Designing a minibinder against a MipA/OmpV family protein

The target is a MipA/OmpV family protein from Acetobacteraceae: MTRPPPSPLRRLALAAALVLSAAGPALGQTEAAPPARAQERLPLLEMGILGGGGYVPDYPGAAQSRLRGIVSPSITYRGELLRADEFGARLRAWRDGGVEFSFSASGSFPVSSRENRAREGMPDLDWMGEIGPTLRITLWRDPAAPRRVMLETPVRAVFSTDLSNMRFRGWVFNPDIAWEQRDLLIPRSRFRIGLGVVLANERFMDYFYGVAPEFARPDRPAYRARGGYLGTRLQFSYRVPVTEHLSLIAGARFENFAGATNADSPLFRRDFNVSVAAGFSWTLYRSTDTVAATADPLE

The starting binder is: MSSKSSKLSNGILVLKMNDEQFDELMEFLKEIIKSGEELFPSIVLDGDDYWVFTFLFTEEVREAIEEFAEEHGVDIKEFLKLFR

Co-folded model of the target and the binder:
């Protein structure tokens, strides 16, 4: 009698066990973990594993969503210049008062066109990365509580890769205003809710919404995209420490595409998308070197 | 064989596979890790595709993974090799 095949969730759990087995000897074999936190100080470096998954649209405006997941060794680094974590890296080039000028980078998943019906027969959407300058402005900070309103104005160059070649895919401007808060309902929790708009140039829009003539069909006419407005994005996340080593994270993104410049593209299939995700981080190592905790809730 | 003195890689092996191949690979990698070899895998699920990224492996481990990929029809590439 054969066992039923594992579900994607069970496979991700088995992968987590594998990653933990690989990372444990390197990180935790010879030293006790430092205390989970010192009051008002954070470790310079943390290492561990992270895992999570969610249902995410194949691309902004897609009709289809897919299960996406990750299990990986993780690093959080809190240098004065370089900050890095599971979401990306940031060079904090200049700071004064509540204003920071930085350069940041992040990445995202590919999309297989064979699995997306609207893109059938078209080239795949590849792995993507973004890099560029950002101005981050604290608009308001509560003097009595760890909460603030933050404005971010990233302007990012977007690149794609099939792991052999890289190609420039245009520019994205994503101004966002967010409420950030620690200790919401649960001590040491971290909460963020942000509202922003996404604008992009023609090159970026054409990568997602263009249909070259050789891929045109009666139900998918040729289309040349234009730069402009993509959509409005409401995004939240909540991180909760469960133990001194384990945190749980959940989040959602709501995107409204009413008025999108390329709404007439045959690849622009929905006026609204929802993404949801949940995950964990398990800290295996904390450096003895520490940095002062800032008033910033999400640091 | 002098595997313990072998030079560690400075690139990333990237494997792409289906769910059956993934199950086989997980058992294979478990044995490599149990043998004491260095291997730092990251696993990504994207729809029906499983991706495995790994780095800091010896030439012996790289060859074993490449042989696994060939035997099971798994797509494999090396990415971000920093020097030769």
């Amino acid at each position: 009698m054969t066992r039923p095949p594992p579900s994607p969730l069970r496979r991700l759990a088995l992968a987590a066990a594998l990653v933990l087995s690989a990372a444990g000897p390197a990180l935790g074999q010879t030293e006790a973990a430092p205390p989970a936190r010192a009051q008002e100080r954070l470790p310079l470096l943390e290492m561990g594993i992270l895992g999570g998954g969610g249902y995410v649209p194949d691309y902004p405006g897609a009709a289809q969503s897919r299960l996406r997941g990750i299990v990986s060794p993780s690093i959080t680094y809190r240098g004065e210049l370089l900050r890095a974590d599971e979401f990306g890296a940031r060079l904090r080039a200049w700071r004064d008062g509540g204003v920071e000028f930085s350069f940041s980078a992040s990445g995202s998943f590919p999309v297989s066109s064979r699995e997306n019906r609207a893109r059938e027969g078209m080239p795949d959407l590849d792995w993507m990365g973004e890099i560029g300058p950002t101005l981050r402005i604290t608009l308001w900070r509560d003097p009595a509580a760890p909460r603030r309103v933050m404005l971010e104005t990233p302007v990012r160059a977007v690149f794609s890769t099939d792991l052999s070649n890289m190609r420039f895919r245009g520019w994205v401007f994503n101004p966002d205003i967010a409420w950030e808060q620690r200790d919401l309902l649960i001590p040491r929790s971290r909460f963020r809710i942000g509202l922003g708009v996404v604008l992009a140039n023609e090159r970026f829009m054409d990568y997602f919404y263009g249909v070259a003539p050789e891929f045109a069909r009666p139900d998918r006419p040729a289309y040349r995209a234009r730069g402009g407005y993509l959509g409005t994005r409401l995004q939240f996340s909540y991180r909760v420490p469960v133990t001194e080593h384990l945190s749980l994270i959940a989040g959602a993104r709501f995107e409204n595409f009413a008025g999108a410049t390329n709404a007439d593209s045959p690849l622009f299939r929905r006026d609204f998308n929802v993404s949801v995700a949940a995950g964990f981080s398990w800290t295996l190592y904390r450096s003895t070197d520490t940095v002062a905790a800032t008033a910033d809730p999400l640091e | 064989m002098s595997s313990k003195s072998s030079k560690l890689s400075n690139g990333i092996l990237v494997l792409k596979m289906n769910d059956e191949q993934f199950d086989e690979l997980m058992e294979f990698l478990k044995e490599i890790i149990k043998s004491g070899e260095e291997l730092f895998p990251s696993i990504v699920l994207d729809g029906d595709d499983y991706w495995v990224f790994t780095f800091l492996f010896t030439e012996e481990v790289r060859e074993a993974i490449e042989e696994f990929a060939e035997e099971h029809g798994v797509d494999i590439k090396e990415f971000l090799k920093l020097f030769r």

All structures and outcomes here are computed predictions, untested by experiment.

The first design pairs G47I with F53A, and its predicted interaction with the target is greatly weakened. In the starting binder, our baseline, Gly47 makes a backbone hydrogen bond to target Leu67 and Phe53 rests against target Trp127. The variant cannot be placed reliably, so a strained loop and lost aromatic packing are only possible explanations.

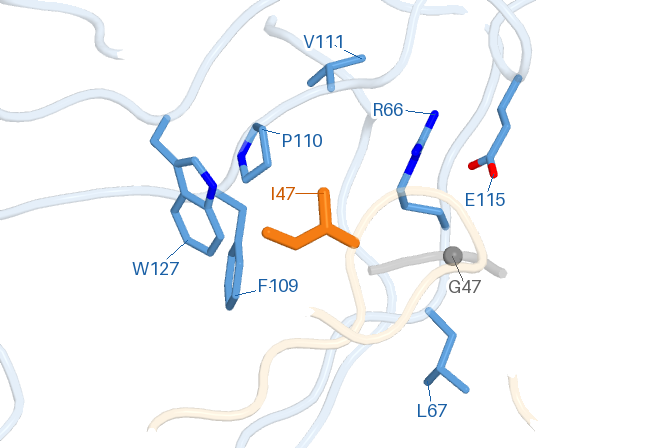
G47I overlaid on the baseline pose near target Leu67 and Pro110, with the old residue gray, the new one orange and the target blue. Each close-up shows one of several predicted models, with close polar atoms joined by dashes; only those that persist from model to model count as bonds in the text.

Next to the baseline, the D23W and M26W design is predicted to bind far worse. Binder Trp23 lies against target Arg10 where the aspartate formed a salt bridge with Arg11, and Trp26 finds no stable partner. The binder shifts, and its first helix loses contacts with target Leu18.

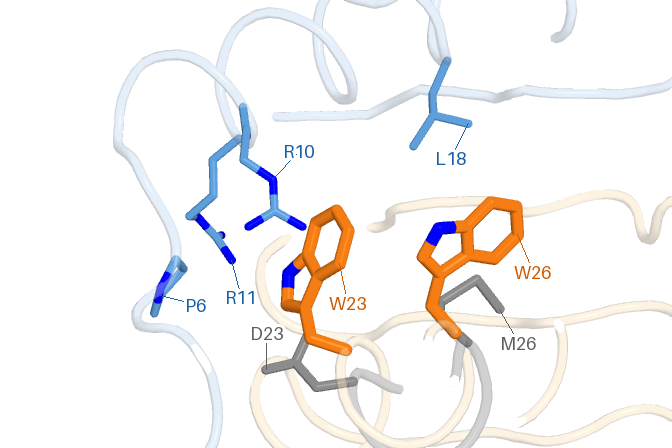
D23W and M26W with target Arg10, Arg11 and Leu18.

For M26Q with F79I, modelled binding worsens. Binder Ile79 still meets target Leu163, but Gln26 only grazes target Leu14 and Leu18, whereas methionine packed against Leu18. A polar amide plausibly suits these leucines less well.

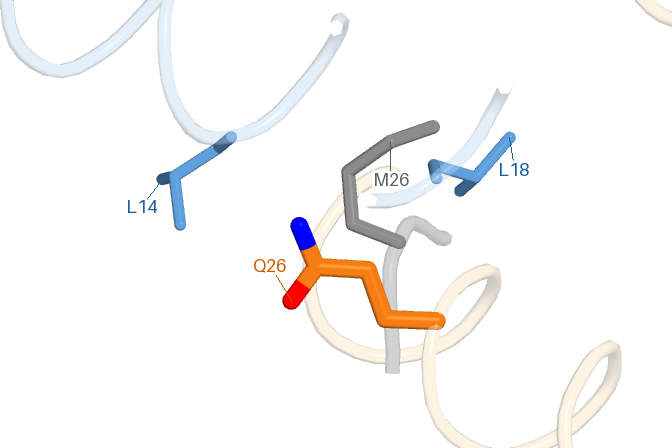
M26Q beside target Leu14 and Leu18.

If S42D and D49E are made, the binder is expected to bind far worse. Binder Asp42 keeps the hydrogen bond to target Ser72, though the new charge may be costly to bury. Binder Glu49 loses the salt bridge to target Arg114 while staying near the negative Glu115.

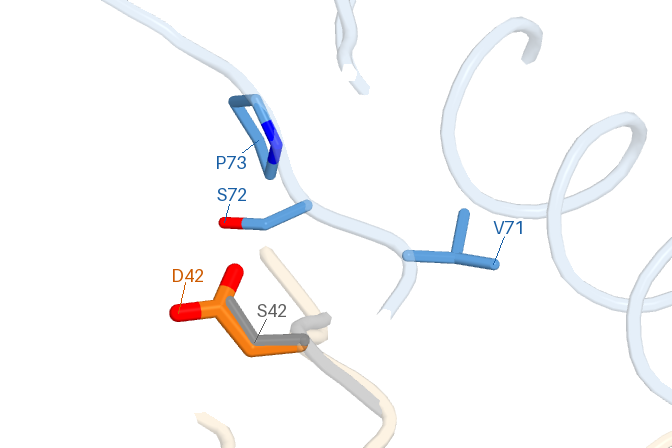
S42D with target Val71, Ser72 and Pro73.

The design with I43D, Y50R and F79L probably binds far worse, going by the prediction, and has no trustworthy pose. In the baseline, these positions touch target Ala15, Arg11 and Leu163 respectively. An acid against alanine and an arginine facing another arginine both look unfavorable.

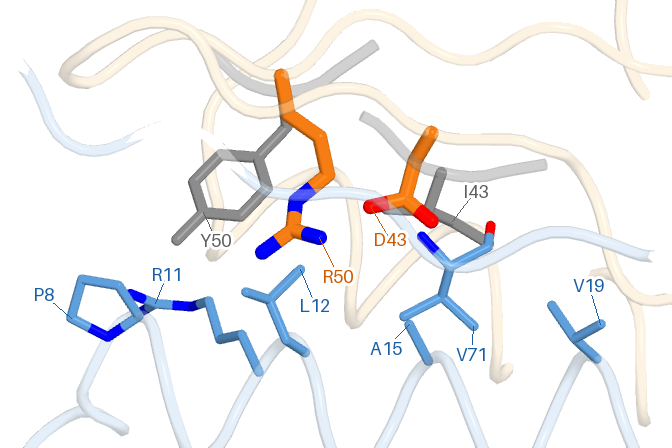
I43D and Y50R overlaid on the baseline pose, near target Arg11, Ala15 and Val71.

K30F with L45Y is predicted to favor complex formation. Binder Lys30 only brushed target Leu18, while Phe30 covers Leu14, Ala17 and Leu18. Binder Tyr45 keeps the backbone bond to target Gly69 and the packing with Leu12 and Leu67, and also reaches Pro8. Nearby, binder Asp46 trades salt bridges with target Arg66 and Arg68 for contact with Pro110, and binder Asp48 gains a hydrogen bond to target Ser112. Broader nonpolar burial may explain the gain, and both edits enter the baseline.

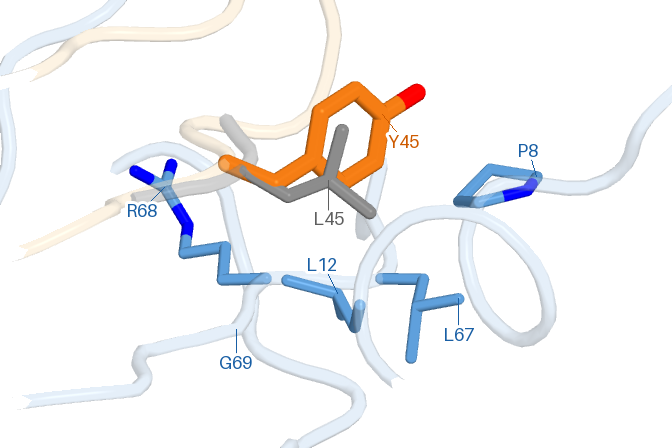
L45Y among target Pro8, Leu12, Leu67 and Gly69.

In the M26I and F30T design, the computed interaction is about preserved. Both new side chains merely skim the target helix around Leu18, so the contacts do not explain this tolerance. It hints that Tyr45 mattered more than Phe30 in the preceding gain. The baseline stays.

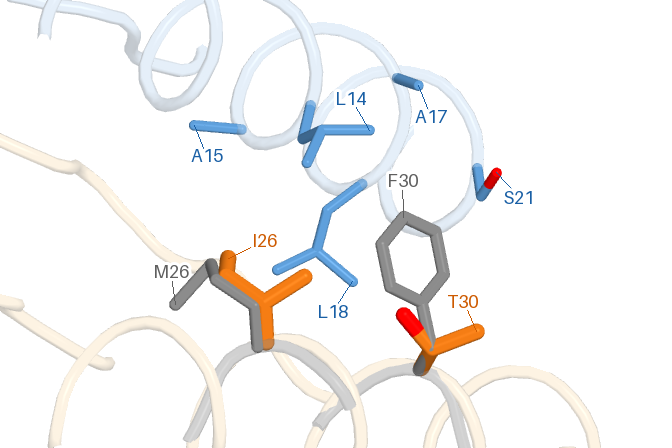
F30T and M26I facing target Leu14, Ala17 and Leu18.

Against the baseline, the design with D19R, Y45F and F79H binds far worse in the prediction. Reversing the charge at binder position 19 removes the salt bridge to target Arg11. Binder Phe45 leaves target Pro8 and Leu12, and binder His79 leaves target Leu163. The pose moves and packing around target Leu18 is lost, so no single edit can be blamed.

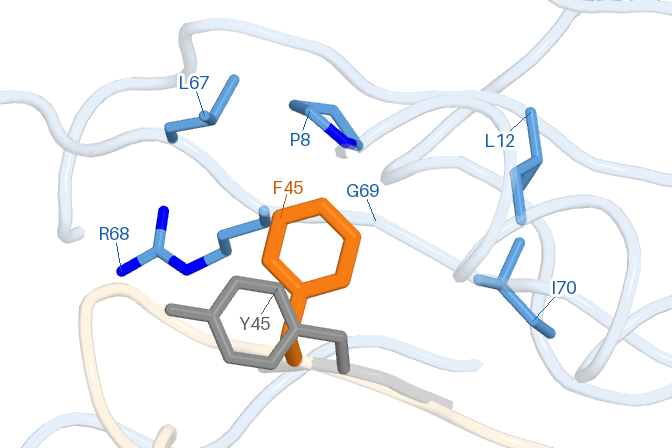
Y45F with target Pro8, Leu12, Leu67 and Arg68.

With P41A, D46E and F53L, predicted binding worsens. Binder Ala41 gives up proline's packing against target Leu18 and Ala22, and binder Leu53 scarcely reaches target Trp127. Binder Glu46 leaves target Pro110 and pairs with Arg66, but also approaches target Asp58. The new salt bridge apparently does not cover these costs.

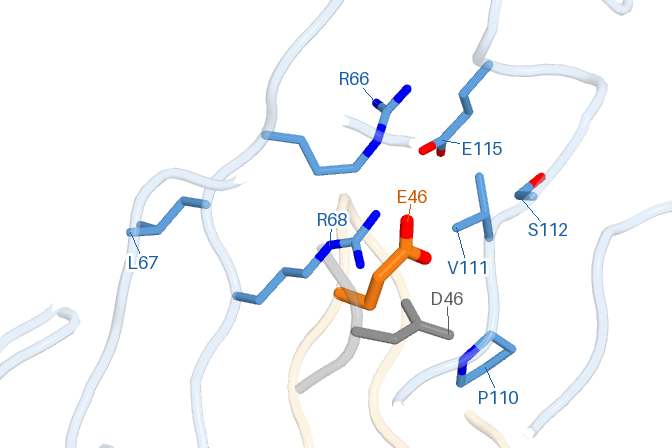
D46E near target Arg66, Arg68 and Pro110.

If Y45K and K77A are made, binding is expected to be far weaker. Binder Lys45 retains the backbone bond to target Gly69 but none of the ring's packing, and binder Ala77 cannot make lysine's hydrogen bond to the backbone of target Asp162. Either loss could matter.

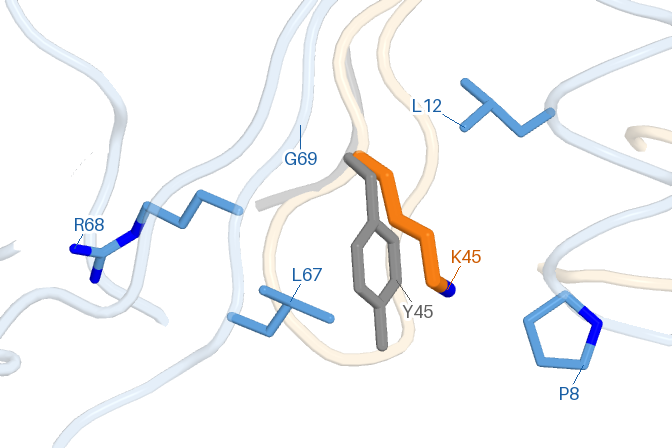
Y45K beside target Pro8, Leu12 and Leu67.

The Y50W and F79Y design probably binds about equally, as modelled, and is not kept. Binder Trp50 adds target Leu12 to its Arg11 contact, while binder Tyr45 lets go of that leucine and binder Tyr79 loses target Leu163. Gains and losses may cancel.

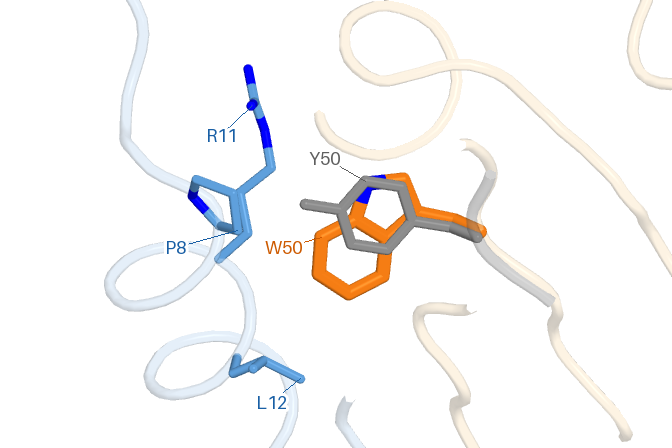
Y50W with target Pro8, Arg11 and Leu12.

L29V with Y45L is predicted to disfavor complex formation. Binder Val29 still touches target Leu18, but binder Leu45 misses target Pro8 and Leu67, and binder Asp23 loses its salt bridge to target Arg11. This fits a preference for tyrosine at 45, without isolating it.

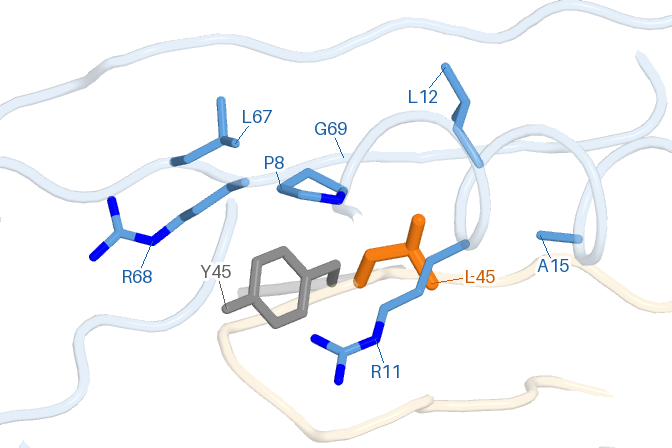
Y45L among target Pro8, Arg11, Leu12 and Leu67.

In the design with F40L, I43V and Y50W, the predicted interaction is strengthened. Binder Phe40 had no steady partner in the baseline, whereas Leu40 nestles against target Ala22, Ala23 and Pro73. Binder Val43 preserves the contact with target Ala15 and the backbone bond to Val71, and binder Trp50 spans target Pro8, Arg11 and Leu12. Since Y50W brought no net gain alongside F79Y, Leu40 is a tempting explanation, though unproven. All three edits join the baseline.

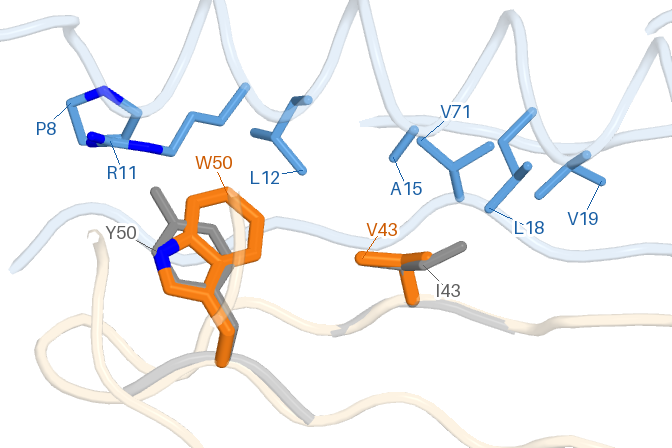
I43V and Y50W with target Pro8, Arg11, Leu12, Ala15 and Val71.

Next to this baseline, the S35E, D48V and L82Q design is predicted to bind about as well, and is set aside. Binder Glu35 stays out of contact. Binder Val48 gives up polar bonds to target Ser112 and Arg114 but avoids repulsion from Glu115, while binder Gln82 gains hydrogen bonds to the target backbone at Ser164 and Met166, perhaps an even trade.

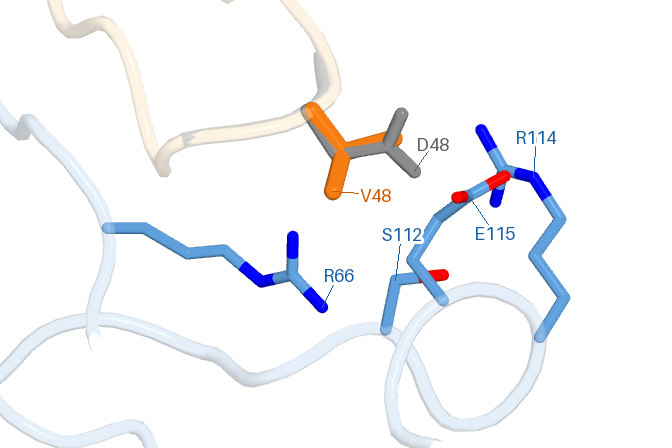
D48V near target Arg66, Ser112, Arg114 and Glu115.

For F22Y, L40M and W50F, computed binding holds, and the baseline is unchanged. Binder Tyr22 adds a hydrogen bond to the backbone of target Arg11, and binder Met40 keeps leucine's partners. Binder Phe50 retains only target Arg11, a loss the new bond may offset.

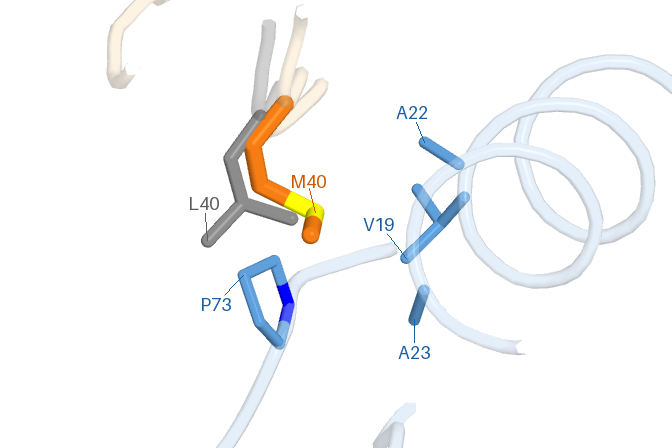
L40M against target Ala22, Ala23 and Pro73.

If L40G and D46E are made, the binder is expected to bind far worse. Lacking a side chain, binder Gly40 hardly reaches target Ala22, and binder Ile33 loses target Leu18 and Ala22. Binder Glu46 swaps target Pro110 for a backbone bond to Gly69, suggesting that the strand pairing rearranges.

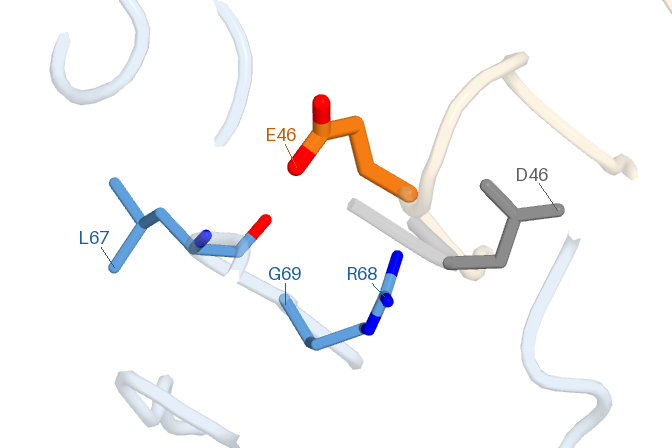
D46E near target Leu67, Arg68 and Gly69, with the old binder overlaid on the new pose.

Together, L40M, G47I and F53K strongly disfavor complex formation in the prediction, leaving no dependable pose. Met40 was tolerated earlier, so suspicion falls on the binder's loop glycine by target Leu67 and its phenylalanine by target Trp127. These two also changed together in the first design, so their effects cannot be separated.

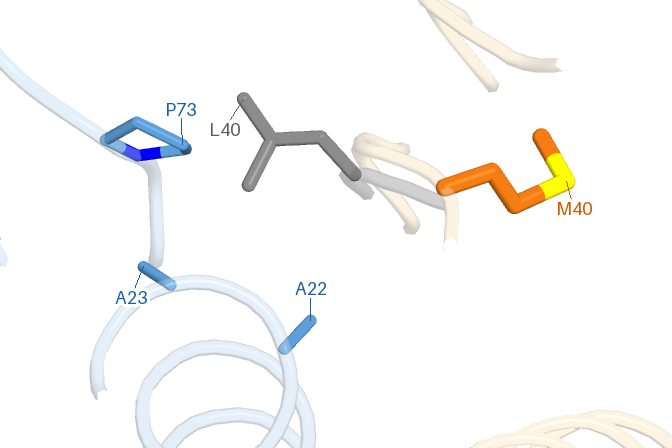
L40M overlaid on the baseline pose beside target Ala22, Ala23 and Pro73.

The best design overall carries K30F, F40L, I43V, L45Y and Y50W, has a confidently modelled interface and is predicted to bind better than the start: MSSKSSKLSNGILVLKMNDEQFDELMEFLFEIIKSGEELLPSVVYDGDDWWVFTFLFTEEVREAIEEFAEEHGVDIKEFLKLFR

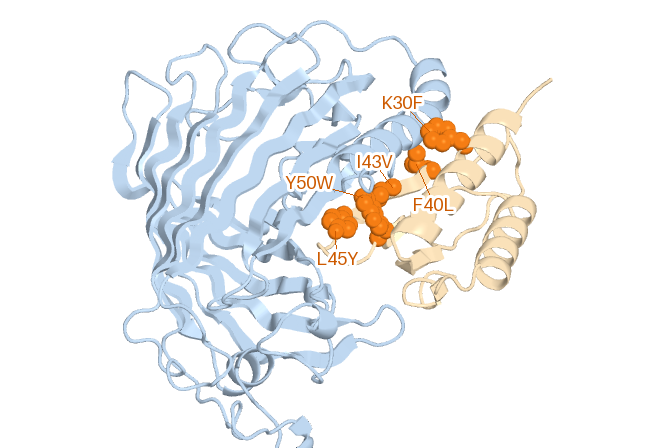
The final complex, with the target pale blue, the binder pale orange and the side chains changed from the start as orange spheres.

The predictions favor a binder that pairs its backbone at positions 43, 45 and 47 with target Val71, Gly69 and Leu67, and surrounds that seam with nonpolar packing. They prefer leucine or methionine at binder position 40 against target Ala22 and Pro73, valine or isoleucine at 43, tyrosine at 45 reaching target Pro8, and an aromatic ring at 50 against target Arg11. Binder Asp19 and Asp23 complement that arginine, while nonpolar residues at binder positions 26, 29 and 33 face target Leu18, with some latitude at 30. Binder Trp51 and Phe53 cover target Trp127.

Although the edits were all tested in combinations, the predictions favor keeping binder Pro41, Gly47, Phe53 and Lys77. They argue against new charges at binder positions 42, 43 and 45, lengthening Asp46 or Asp49, removing the acids near target Arg11, putting tryptophan or glutamine at binder position 26, and stripping the side chain from 40.